User: The target is a Bacillaceae protein annotated as a sublancin immunity protein SunI-like PH domain-containing protein, and the binder is a nanobody, numbered sequentially along its chain.

Target: MDVKVKENGDTITIKWLLSKIEIPKKDIVNVYEASEYGGDSSVTHRIGQPYARADRVIIETNEDKYLINTNNGARILEILRKSN

Starting nanobody: QVQLQESGGGLVQPGGSLRLSCAASGSISDAILIGWYRQAPGKQREPVAISILPDSTKYAEPVKGRFTISRDNAQNKVYLQMNSLKPEDTAVYYCWLQSNRGFRQSWGQGTQVTVSS

Folding the sequences together gives this model.
């Protein structure tokens, strides 16, 4: 199961396996694709399977840094950037 | 938030073995992702071995066949058995888990492993 990202009005919903989070669009400061394996200790949330041949999408807010491992990174970036 | 404490690091010669332990302050039986990262000097922290519920494991390519991760849910411990150690395995090894609350992660303090003649 890949990570699912969708826009719900003024929030972004991220689901994977047993967990879900919602991020207010207004809290998002930056969105970009990462080239590292995600060993960055400033990452507060890791979503999706490590080691997949996967895209890595970073969402930064003032308080948190989310790393998403996904096969659909380009689509997720498109959703996040439109919402931003 | 679960607290993690590693032990078992040390100095070992090439070809040797070490077993790292990670003690958790709470239950790990429902931790979907728990495992080990390492960080060598001047490099980024990288995943080494990850246990994924219900019964999957993933290993970094350089350690496949040499390292084995295991869980002891009764004792709230995770282990990393490291065999056939090489100098390039020298790093600080960190225990890590994904919290069952909204994808937050927790890190241990790290334990040094040095493989040298």

What does the site look like?

Model: The target's strands contribute residues such as Trp16, Ser19, Ile21, His45, Arg46 and Asp64, and its loops add Glu36 to Gly39, Thr44 and Gly48 to Tyr51. Every structure and binding outcome here is computed, not measured. The starting nanobody has no reliably predicted placement on the target.

User: What does K58R do in trial 1?

Model: It scores level with the start, which remains the current lead. This CDR2 swap keeps a long, positive side chain, and the placement stays uncertain.

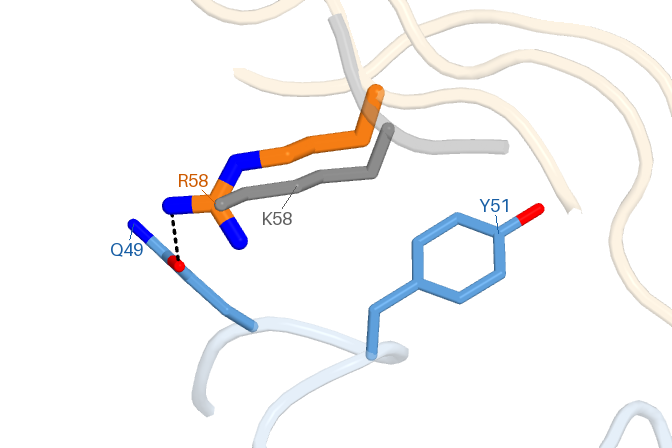
K58R near target Gln49 and Tyr51, with the old side chain gray, the new one orange and target residues blue. These views use one predicted model apiece and draw its polar contacts as dashes; the description keeps to bonds found in a majority of the models.

User: And F103L in trial 2?

Model: Predicted affinity falls. CDR3 trades an aromatic ring for a smaller aliphatic group, but neither version docks convincingly, so contacts cannot explain the drop.

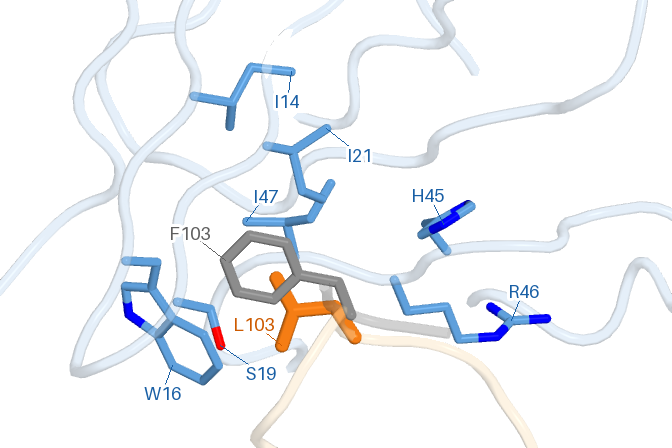
F103L with target Trp16, Ile21, His45 and Ile47.

User: How does trial 3, Y59N+R104K, fare?

Model: Predicted affinity holds steady. CDR2 loses a ring and CDR3 keeps its positive charge, with no dependable binding mode emerging.

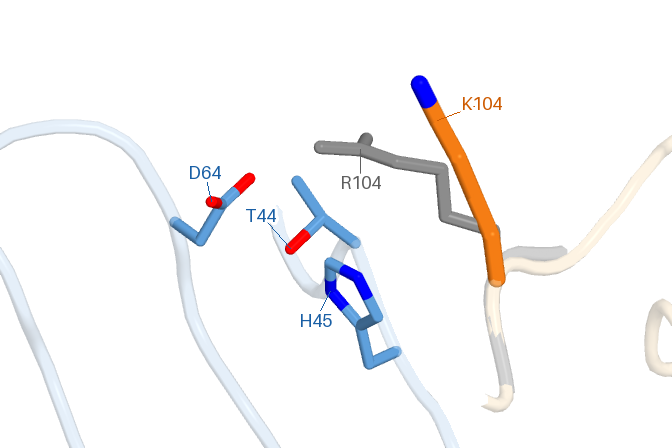
R104K with target Thr44, His45 and Asp64.

User: What about Q98R+N100S in trial 4?

Model: The pair scores below the current lead. CDR3 gains a charge and loses an amide at each position, but with the docking unresolved, the cause is unclear.

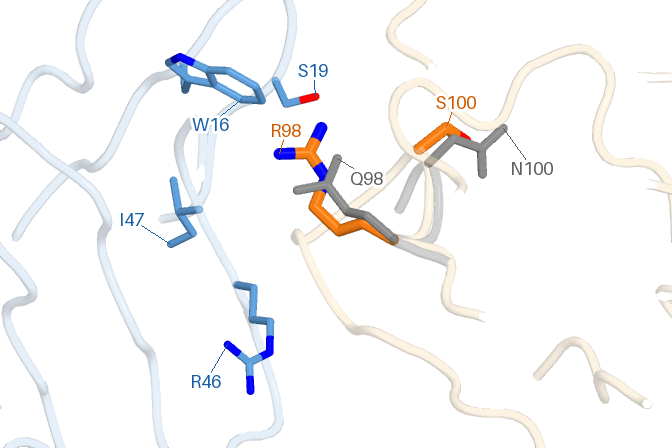
Q98R+N100S with target Trp16, Ser19, Arg46 and Ile47.

User: What does trial 5 show for F103I?

Model: Predicted affinity falls, again without a trustworthy placement. Leucine and isoleucine both stay hydrophobic, which suggests that the size or flat ring of the binder's Phe103 matters.

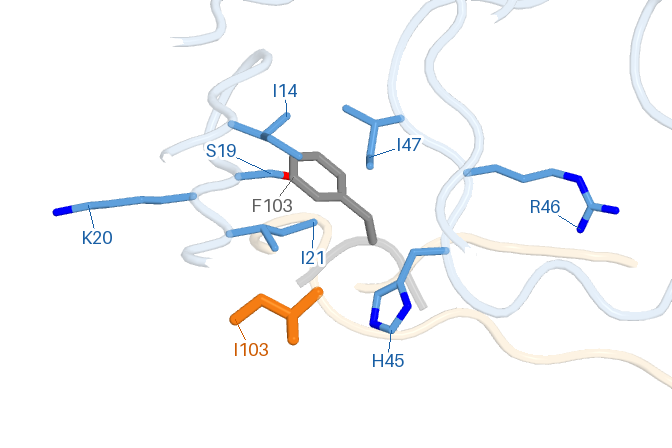
F103I with target Ile21, His45, Arg46 and Ile47.

User: And L33I+Y59F in trial 6?

Model: It scores about even with the current lead. Moving a branch in CDR1 and removing a hydroxyl in CDR2 leave the interface undefined.

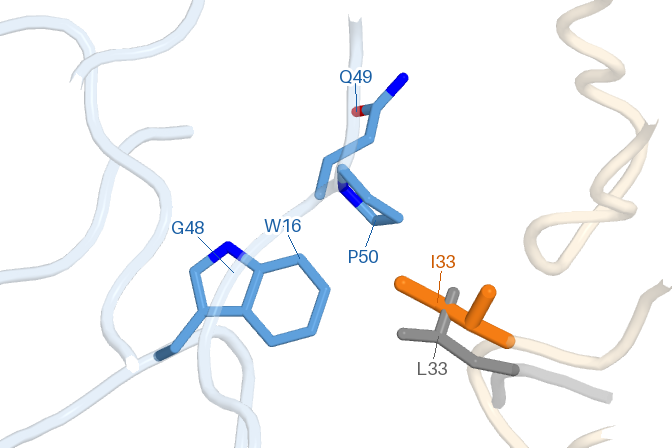
L33I with target Trp16, Gly48, Gln49 and Pro50.

User: What follows from T57L in trial 7?

Model: Predicted affinity is essentially unchanged. The greasier CDR2 side chain brings no settled docking, and the start is still the current lead.

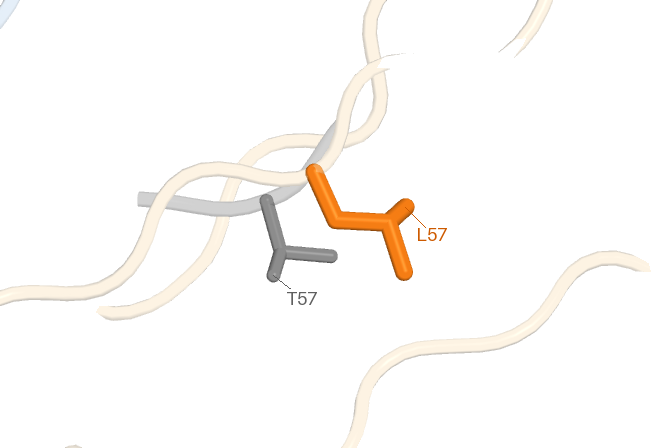
T57L, with no target residue close enough to draw.

User: How does K58T+Q105D do in trial 8?

Model: It scores far above the start and becomes the current lead, now with a well-defined placement. In CDR2, Thr58 hydrogen-bonds to target Gln49 and rests against that residue and Tyr51. In CDR3, Asp105 pairs backbone to backbone with target Thr44 and lies along Thr44, His45 and Arg46. It also forms a salt bridge with Arg46 and a hydrogen bond to its backbone. An acid suits that positive neighbor, although this trial cannot divide the credit between the swaps.

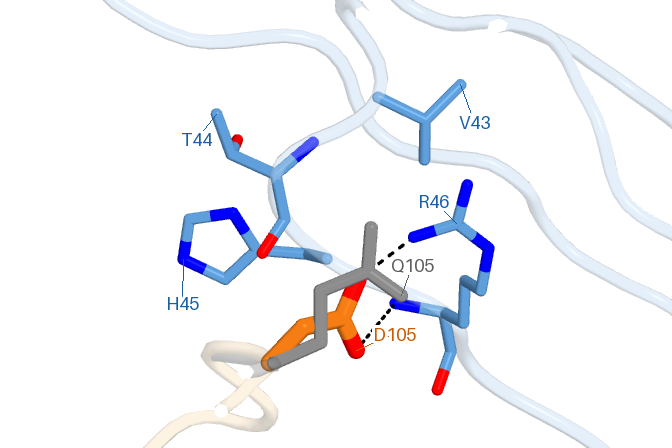
Q105D with target Val43, Thr44, His45 and Arg46.

User: What happens with Q98M+D105S in trial 9?

Model: Predicted affinity falls. The binder's Gln98 hydrogen-bonds to the backbone of target Arg46, whereas Met98 leans on target Trp16. Ser105 keeps the backbone pairing with target Thr44 but gives up the salt bridge and the other contacts. The binder's Trp96 reaches Arg46, while its Ile32, Ile50 and Thr58 lose some packing. The missing charge is a plausible cause, though both swaps may contribute.

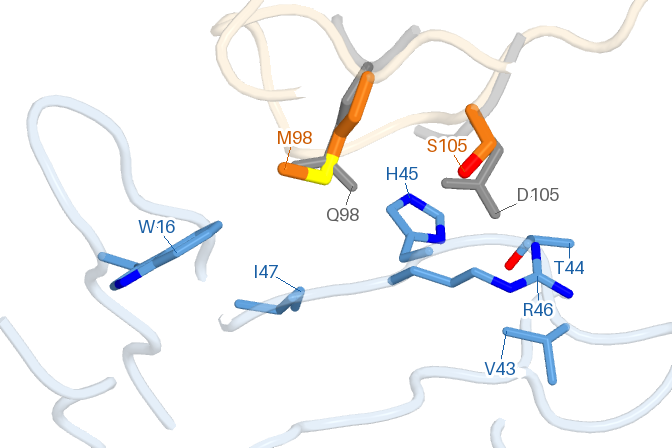
Q98M+D105S with target Trp16, Thr44, His45 and Arg46.

User: And D105A in trial 10?

Model: It scores far below the current lead, and the placement becomes unreliable. Alanine has the backbone to pair with target Thr44 but no carboxylate for Arg46. This single swap points to the binder's Asp105 side chain as an anchor, since Thr58 does not hold the complex in place here.

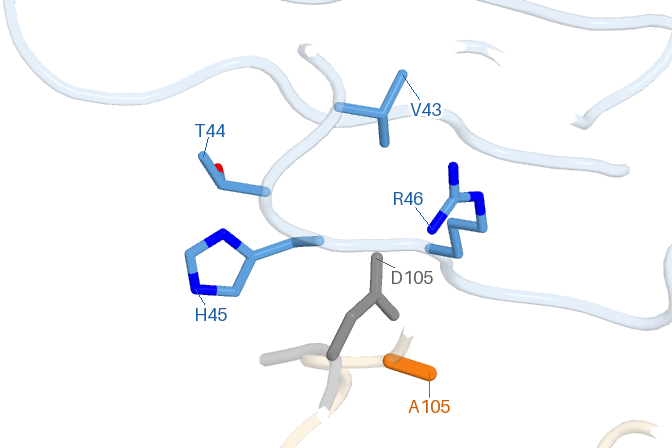
D105A with target Val43, Thr44, His45 and Arg46.

User: What does I50V+Q98T give in trial 11?

Model: Predicted affinity rises, making this the current lead. Val50 in CDR2 only grazes target Pro50, which isoleucine presses against. Thr98 drops glutamine's hydrogen bond and just brushes target Arg46. Elsewhere, the binder's Ile32 and Ile52 gain contact with target Trp16, and its Trp96 with Arg46. Its Ile32 leaves target Leu18, Phe103 leaves His45, and Asp105 loses its bond to the Arg46 backbone. The smaller side chains may let the surfaces settle differently, but neither can be credited alone.

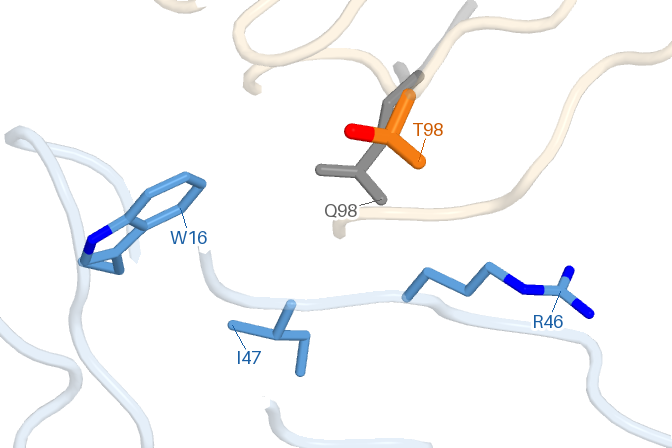
Q98T with target Trp16, Arg46 and Ile47.

User: How about L33Q in trial 12?

Model: It scores above the current lead and replaces it. Like leucine, Gln33 in CDR1 lies against target Trp16, but its amide adds a hydrogen bond to the backbone of target Arg46. The spot seems to suit a carbon stem with a polar tip. The binder's framework Arg45 also gains packing and a backbone pairing with target Gly39.

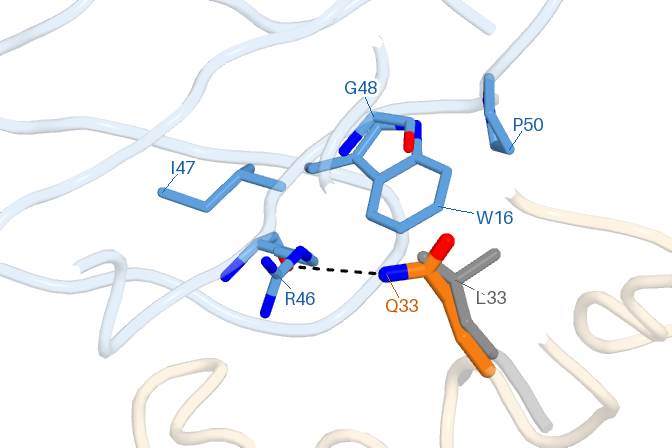
L33Q with target Trp16, Arg46, Ile47 and Gly48.

User: What comes of N100R+G102E in trial 13?

Model: Predicted affinity rises, and both CDR3 swaps join the current lead. Arg100 keeps asparagine's backbone hydrogen bond to target Ser19, and Glu102, like glycine, only skims target Ile21 and His45. Framework Gln44 newly meets target Glu36, but the nearly unchanged local contacts leave the gain unexplained.

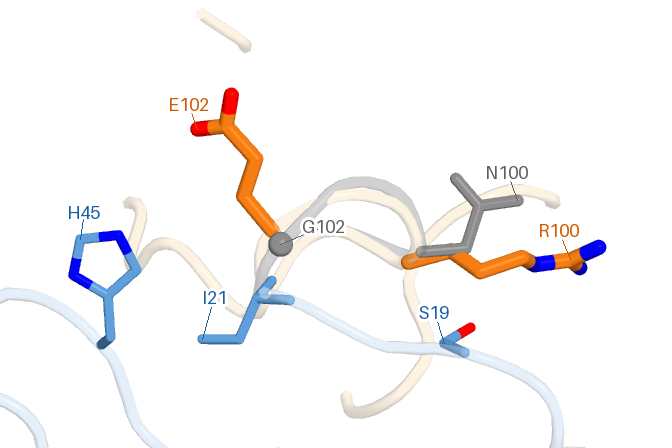
N100R+G102E with target Ser19, Ile21 and His45.

User: And Q33L in trial 14?

Model: This scores below the current lead. Leucine still touches target Trp16 but cannot hydrogen-bond to the Arg46 backbone, and the binder's Ile32 loses target Leu17. That mirrors trial 12 and supports a role for the amide.

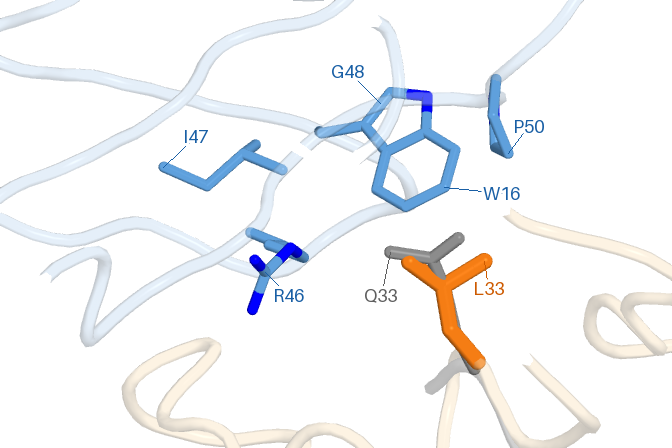
Q33L with target Trp16, Arg46, Ile47 and Gly48.

User: What does Q33L+T58L do in trial 15?

Model: Predicted affinity falls. Position 33 again loses its hydrogen bond, and Leu58 gives up threonine's bond to target Gln49 while sitting against Pro50 and Tyr51. The binder's framework Pro47 and Ala60 part from target Tyr51. Because Q33L already costs something alone, the share due to T58L is uncertain.

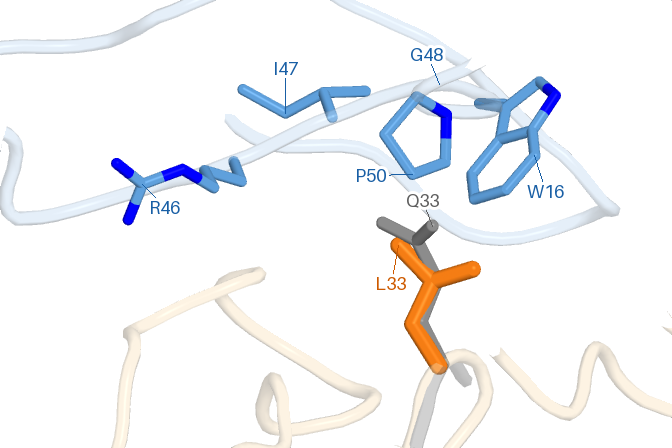
Q33L with target Trp16, Arg46, Gly48 and Pro50.

User: And Q33L+R100G in trial 16?

Model: The pair scores below the current lead. Besides the lost bond at position 33, Gly100 hardly reaches target Ser19, where Arg100 makes a backbone hydrogen bond, and the binder's Phe103 loses target Lys20. Glycine may loosen CDR3, but Q33L could account for the drop.

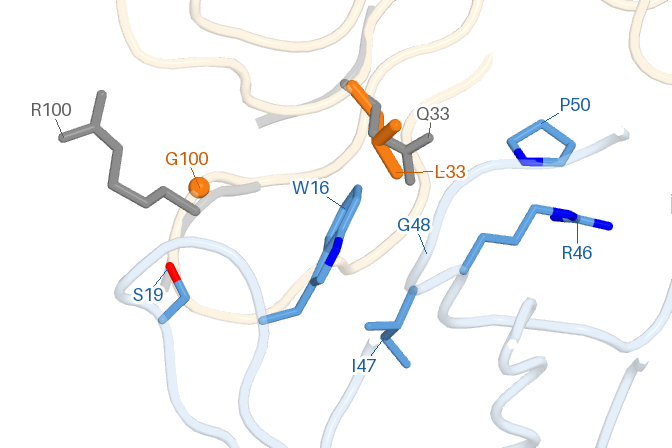
Q33L+R100G with target Trp16, Ser19, Arg46 and Ile47.

User: Which design is best overall?

Model: The one from trial 13, carrying L33Q+I50V+K58T+Q98T+N100R+G102E+Q105D. It scores far above the start, with a confidently predicted interface.

Final nanobody: QVQLQESGGGLVQPGGSLRLSCAASGSISDAIQIGWYRQAPGKQREPVAVSILPDSTTYAEPVKGRFTISRDNAQNKVYLQMNSLKPEDTAVYYCWLTSRREFRDSWGQGTQVTVSS

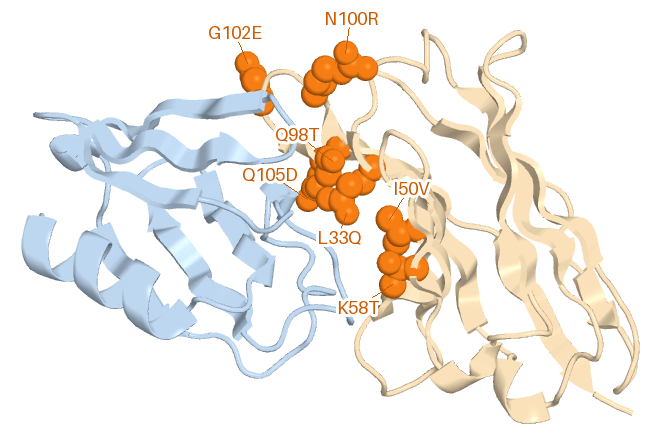
The final complex, with the target pale blue, the binder pale orange and side chains that differ from the start as orange spheres.

User: What does this target want from a binder?

Model: The predictions favor a binder built around target Arg46 and Trp16. Binder Asp105 supplies the salt bridge to Arg46, which Trp96 and Thr98 also touch. Gln33 bonds to that arginine's backbone while joining Ile32 and Ile52 against Trp16. Position 103 favors phenylalanine, which in the final model pairs with the Arg46 backbone and contacts target Trp16, Ser19, Lys20, Ile21 and Ile47. Beside it, binder Arg104 forms a salt bridge with target Asp64.

Along the target's loops, the small, polar binder Thr58 bonds to Gln49 and, with framework Pro47 and Ala60, meets Tyr51, while framework Gln44 and Arg45 engage target Glu36 and Gly39. Thr58, Val50, Thr98, Arg100 and Glu102 all arrive in paired swaps, so their individual value is less certain.

The predictions argue against removing the acid at binder position 105, replacing the ring at 103 with leucine or isoleucine, or putting leucine in place of the hydrogen-bonding amide at 33.